Student: The target is a MafI family immunity protein from Candidatus Saccharibacteria, possibly just one domain: MSLTKAIQDYIDKSPYLTNIDVELATMFNDVGEWAVALEHICTILAANGCVLSSQEMAELESLIDKTKKIEYEDFDDAFLNAVKEVSNIHSSRTSV

The starting binder is a nanobody, numbered sequentially along its chain: EVQLVESGGGLVQPGGSLRLSCAASDYIESFSIIGWYRQAPGKGREFVAAILRKGSTKYADSVKGRFTISRDNSKNTVYLQMNSLRAEDTAVYYCAAIRRGPVPSLYWGQGTQVTVSS

Here is the predicted structure of the unmutated complex.
């Protein structure tokens, strides 16, 4: 139920993150910097060209939406660009 | 490169107190997160406490009310005051810091042993 638990579950089951990126995302999440943890995850996924499944993409978008509702803050441009890049990679795999 | 050096560990009786120090080789204000993790033998690393750049503090539930994290910016040092120590607090305590930039950097200290034993 907690956002920290939900983000940690996403981190732990991701097949795309290296050990150092798991450590960084986990440490941000441990201190309640949820947006920063999600930004780091998205930045890595985009930089490595990772192709998320439709379910993985939906879960990530859900975590982003929940974080926005709790923090009452907009994410910065770097984060939003990373999300857009992850989404573009996912869409290009499915384009016809 | 950033160095973090812990000190203040030792042997203490249950119910006792100990203060850990983490001296940083750079300004404490430059870190987005600086704080403490611990690792008991045969267990994974566990979050203990941290200070965020703006000064807010975060604690693991297991230490709330007993441990207090603080910093002295003029000495580039973070402290962990540990009160009401218990056997389960026995661990190696690591200072850890993250500097947020274009690529986040993660720094770990070498660790200091805390042993709570009668």
């Amino acid at each position: 139920m907690s956002l920290t638990k939900a983000i940690q579950d996403y981190i732990d089951k991701s097949p795309y993150l290296t050990n150092i990126d798991v450590e960084l995302a986990t440490m941000f999440n441990d201190v309640g910097e949820w947006a920063v943890a999600l930004e780091h995850i998205c930045t890595i996924l985009a930089a490595n060209g990772c192709v998320l499944s439709s379910q993985e993409m939906a879960e990530l978008e859900s975590l982003i939406d929940k974080t926005k509702k709790i923090e009452y803050e907009d994410f910065d441009d770097a984060f939003l660009n990373a999300v857009k890049e992850v989404s573009n990679i996912h869409s290009s795999r499915t384009s016809v | 490169e950033v160095q973090l050096v812990e000190s203040g560990g030792g042997l203490v009786q249950p119910g006792g107190s100990l203060r850990l120090s983490c001296a940083a080789s750079d300004y404490i204000e430059s870190f987005s997160i600086i704080g403490w993790y611990r690792q008991a033998p045969g267990k994974g690393r566990e979050f203990v406490a941290a200070i965020l750049r703006k000064g807010s503090t975060k604690y693991a539930d297991s230490v709330k009310g007993r441990f207090t994290i603080s910093r002295d910016n003029s000495k580039n040092t973070v402290y962990l005051q540990m009160n009401s120590l218990r056997a389960e607090d026995t661990a190696v305590y690591y200072c850890a810091a993250i500097r947020r930039g274009p690529v986040p950097s993660l720094y770990w200290g070498q660790g200091t042993q805390v042993t709570v034993s009668s």

Where do they meet?

Tutor: On a mostly helical target surface, where hydrophobic I20, L24, M27, F28, V31 and V36 lie among acidic E23, D30, E33 and E39. The nanobody uses its CDR loops and framework residues Y37, R45, F47 and W108. All structures and outcomes here come from computational prediction and may not reflect real binding.

Student: The first round replaces CDR3 residues: I to L at position 98 and L to E at position 106. Harmful or helpful?

Tutor: Very harmful, the prediction says. Binder I98 touches target L24, M27 and F28, and binder L106 touches target I20, E23, L24 and M27. The variant has no reliable pose. Glutamate beside acidic E23 could be repelled, but either replacement may be responsible.

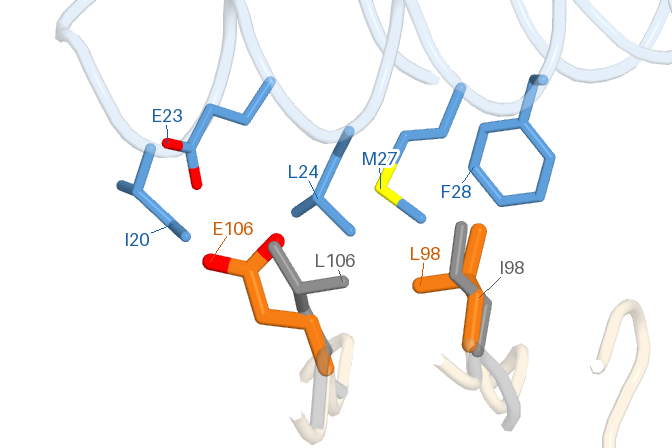
L to E at 106 and I to L at 98, overlaid on the earlier pose near target I20, E23, L24, M27 and F28, with old side chains gray, new ones orange and target residues blue. Only one of the repeated predictions is pictured each time, with dashes for its possible hydrogen bonds; the description keeps to bonds found in a majority of the models.

Student: If the baseline acquires L to S at position 106 alone, which way does binding move?

Tutor: Probably nowhere; it is predicted to stay flat. Serine gives up leucine's packing but hydrogen bonds to target E23, which may compensate.

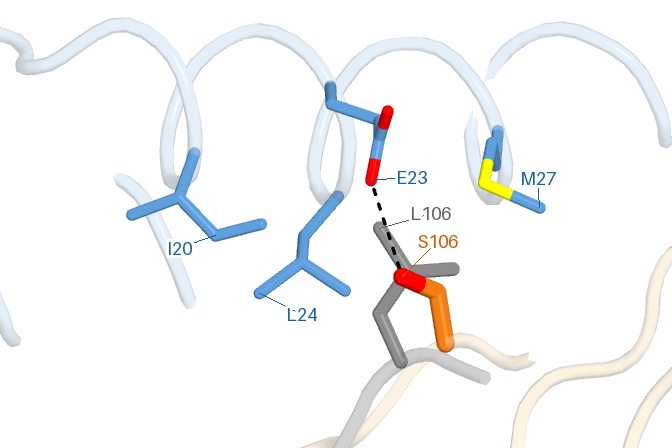
L to S at 106, with target I20, E23, L24 and M27.

Student: What's the verdict on I to V at position 33, in CDR1, with L to M at position 52, in CDR2?

Tutor: Unfavorable: weaker predicted binding. Binder I33 rests against target F28 and V31, and binder L52 against target V31 and E33. No dependable pose emerges afterward. Shorter valine or more flexible methionine might loosen the fit around V31.

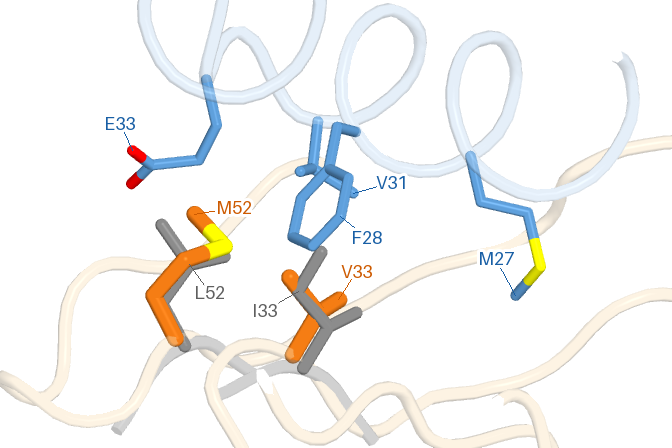
I to V at 33 and L to M at 52, with target M27, F28, V31 and E33.

Student: How would you judge L to A at position 106?

Tutor: Neutral; computed binding is flat. Alanine keeps only the contact with target M27 and cannot form serine's side-chain hydrogen bond, so leucine's bulk seems dispensable even without that compensation.

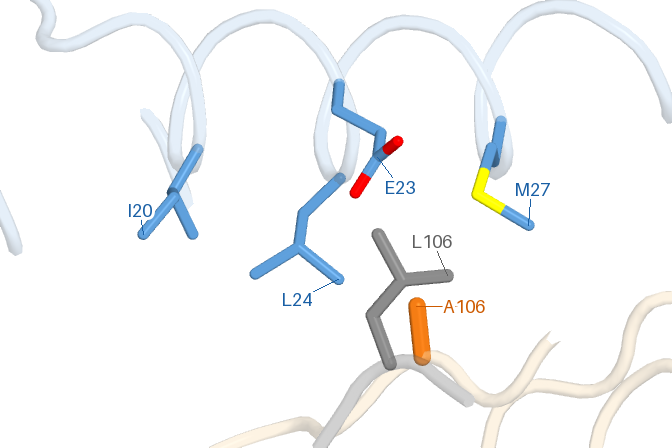
L to A at 106, with target I20, E23, L24 and M27.

Student: Is G to Y at position 101, in CDR3, harmful or helpful?

Tutor: Helpful, according to the model, and it joins the baseline. Neither residue touches the target consistently, so contacts don't explain the gain. Replacing flexible glycine might steady the loop.

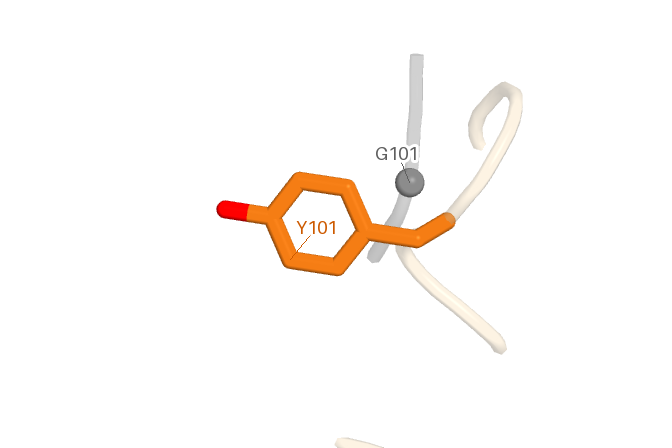
G to Y at 101, with no target residue near enough to draw.

Student: Suppose the baseline takes T to L at position 57, in CDR2, and S to T at position 105, in CDR3. Where does binding go?

Tutor: It is expected to stay level, so neither is kept. Binder position 57 has no lasting target contact either way, and both residues at 105 merely graze target L24.

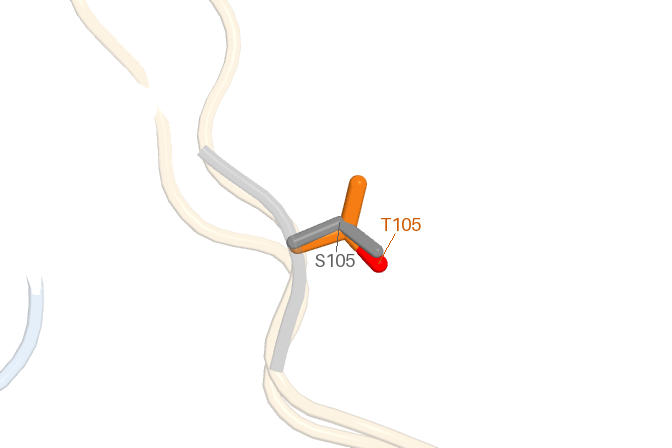
S to T at 105, with no target residue near enough to draw.

Student: What's the verdict on L to S at position 106, now alongside Y101?

Tutor: Indifferent: no real predicted change, so leucine stays. Serine hydrogen bonds to target E23 and touches M27. Binder W108 gains contact with E23 while binder I98 loses target L24, apparently an even trade.

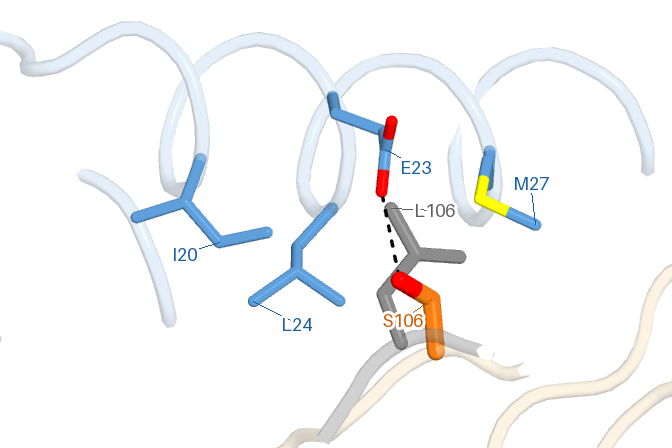
L to S at 106, beside target I20, E23, L24 and M27.

Student: What verdict would you give I to L at position 33 with L to G at position 52?

Tutor: Strongly unfavorable; modelled binding drops sharply. The baseline's packing around target V31 gives way to an uncertain pose. Glycine removes a side chain and leucine shifts the branching, and either could spoil the fit.

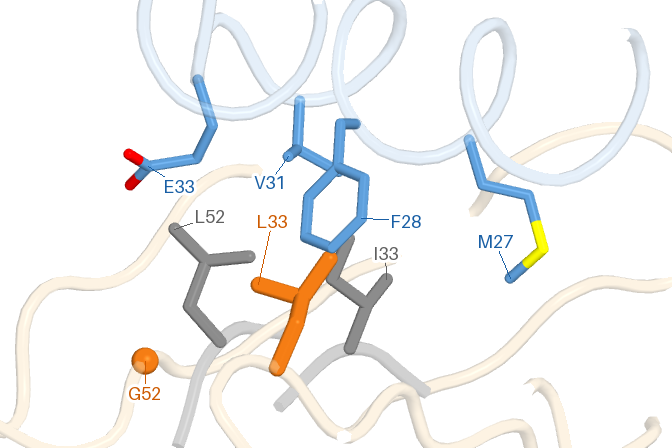
I to L at 33 and L to G at 52, with target M27, F28, V31 and E33.

Student: Does E to S at position 29, in CDR1, with I to V at position 98 harm or help?

Tutor: It helps, in the prediction, and both enter the baseline. Smaller valine still meets target L24, M27 and F28, while binder position 29 makes no stable contact before or after. Removing negative charge near an acidic target might help, or valine may fit more comfortably.

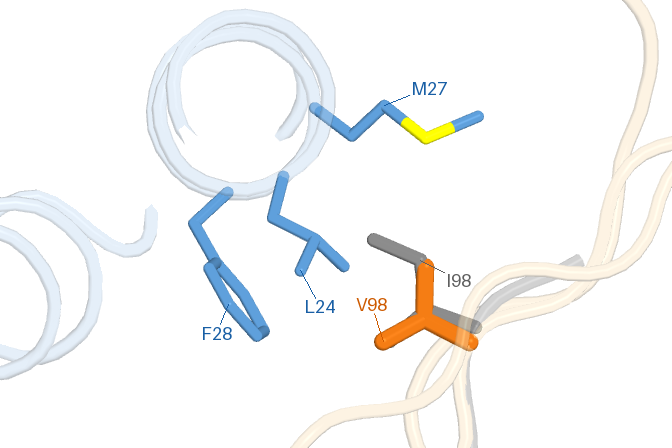
I to V at 98, with target L24, M27 and F28.

Student: With I to F at position 33 and K to E at position 58, in CDR2, which direction does binding take?

Tutor: Steeply downward, the model suggests. Binder I33 and K58 both contact target V31, and the variant cannot be placed reliably. Phenylalanine may crowd target F28, or glutamate may be repelled by the acidic surface.

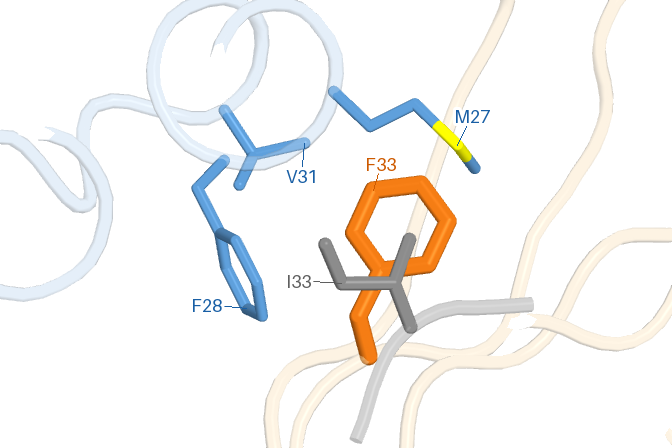
I to F at 33, with target M27, F28 and V31.

Student: What's the binding verdict on L to Q at position 52 with P to Y at position 104, in CDR3?

Tutor: Unfavorable: much weaker predicted binding. Binder L52 covers target V31 and E33, and binder P104 sits against target L24 and H40. No convincing pose remains. Glutamine adds polarity at a hydrophobic contact, while tyrosine swaps proline's rigidity for bulk; either could matter.

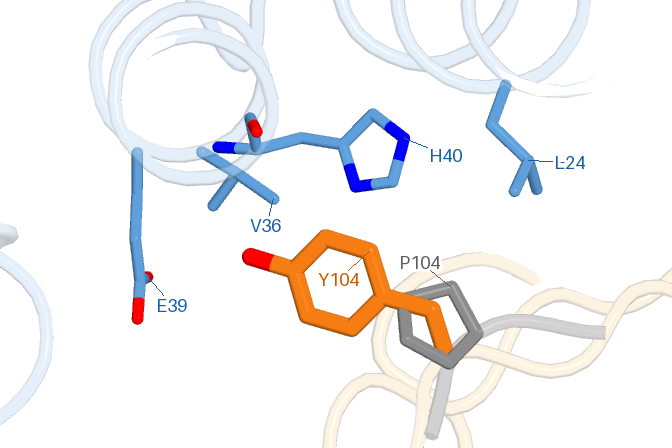
P to Y at 104, with target L24, V36, E39 and H40.

Student: How would you rate K to D at position 54, in CDR2, with L to S at position 106?

Tutor: Favorable; computed binding goes up, and both are carried forward. Serine again trades most of leucine's packing for a hydrogen bond to target E23. Binder R100 gains target F28 and a salt bridge to D76, binder Y37 packs against target D30, and binder V98 loses target L24. Position 54 stays out of steady contact. Serine alone is neutral in earlier rounds, which hints at a role for aspartate, but nothing isolates it.

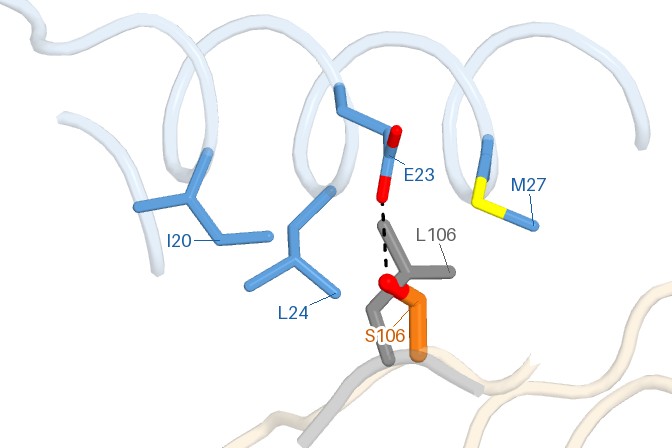
L to S at 106, near target I20, E23, L24 and M27.

Student: Is I to L at position 33 with A to V at position 50, in CDR2, harmful or helpful?

Tutor: Harmful, by the prediction. Leucine keeps target F28 but loses V31, which valine now packs against where alanine only brushes it. Binder K58 gains a salt bridge to target E33, and binder V98 regains target L24. However, binder Y37 loses target D30, and binder R45 loses its salt bridge to target E23. Those framework losses may outweigh the gains.

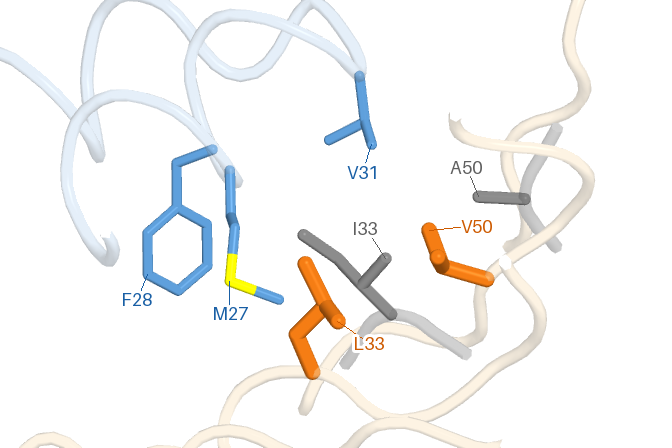
I to L at 33 and A to V at 50, with target M27, F28 and V31.

Student: If the baseline acquires I to M at position 33 and V to G at position 98, how does binding move?

Tutor: Far downward, in the model. Methionine leaves target F28 and V31 for M27. Glycine only skims M27, whereas valine packs against it and F28. Binder R100 and P104 also lose F28. New contacts from binder S32 to F28 and binder Y101 to target D76 apparently cannot repair the hydrophobic center.

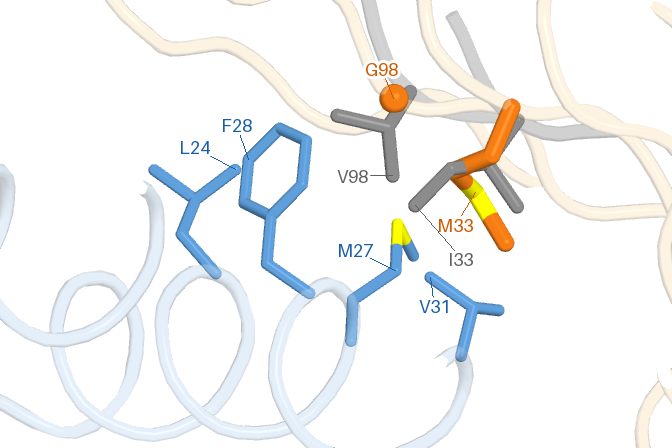
I to M at 33 and V to G at 98, with target L24, M27, F28 and V31.

Student: What's the verdict on L to G at position 52 with S to G at position 105?

Tutor: Unfavorable: far weaker expected binding, without a trustworthy pose. Binder S105 hardly reaches target L24, so losing leucine's cover over target V31 and E33 is the likelier cause, though glycine could also loosen CDR3.

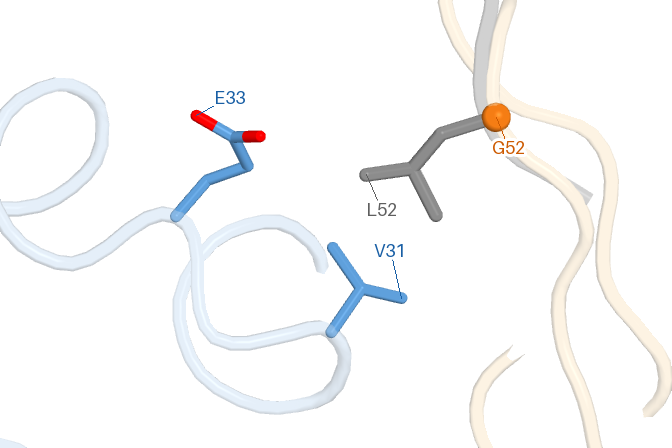
L to G at 52, overlaid on the earlier pose beside target V31 and E33.

Student: What verdict would you give P to S at position 104 with S to F at position 106?

Tutor: Very unfavorable; predicted binding falls a long way. Proline touches target L24, F28 and H40, but serine keeps only L24. Phenylalanine packs against target E23, L24 and M27, yet E23 loses its hydrogen bonds to binder positions 106 and 108. Since leucine is tolerated at 106, losing proline may matter more.

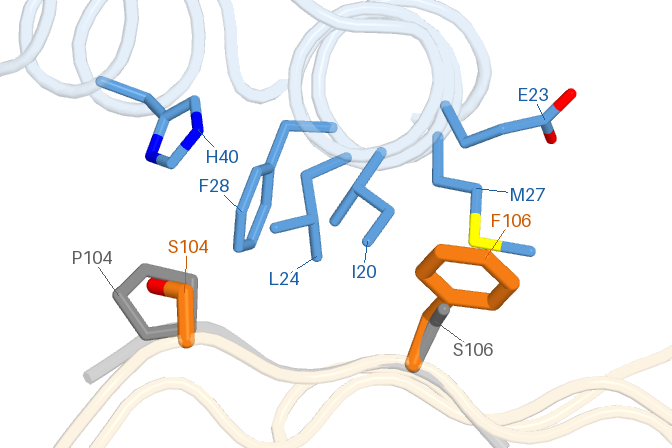
S to F at 106 and P to S at 104, with target I20, E23, L24, M27, F28 and H40.

Student: Which design is best overall?

Tutor: The baseline carrying S29, D54, V98, Y101 and S106, predicted to bind far better than the start, with a confidently modelled interface: EVQLVESGGGLVQPGGSLRLSCAASDYISSFSIIGWYRQAPGKGREFVAAILRDGSTKYADSVKGRFTISRDNSKNTVYLQMNSLRAEDTAVYYCAAVRRYPVPSSYWGQGTQVTVSS

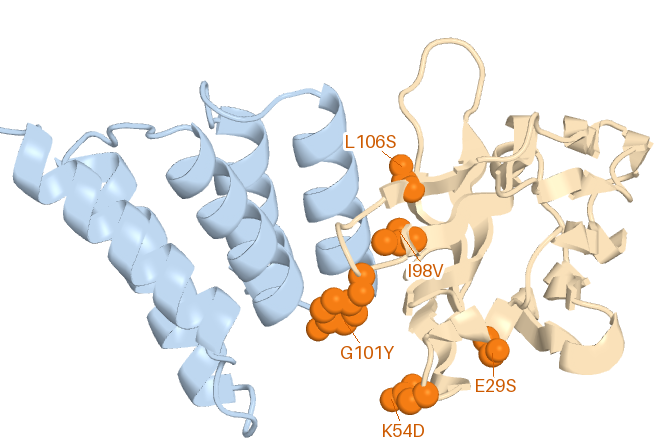
The final complex, target pale blue and binder pale orange, with side chains that differ from the start as orange spheres.

Student: So what does this target want from a binder?

Tutor: The predictions favor medium-sized hydrophobic side chains over target M27, F28 and V31: binder I33, L52 and V98, supported by F47, with P104 against target L24, F28 and H40. Around them, they favor partners for the target's acids: binder R45, S106 and W108 for E23, Y37 for D30, and R100 for E39 and D76. Position 106 accepts leucine, alanine or serine, and tyrosine helps at 101 without steady contact.

They argue against replacing binder I33, L52 or P104, against glycine at 98, and against glutamate at 58 or 106, although each warning rests on paired replacements.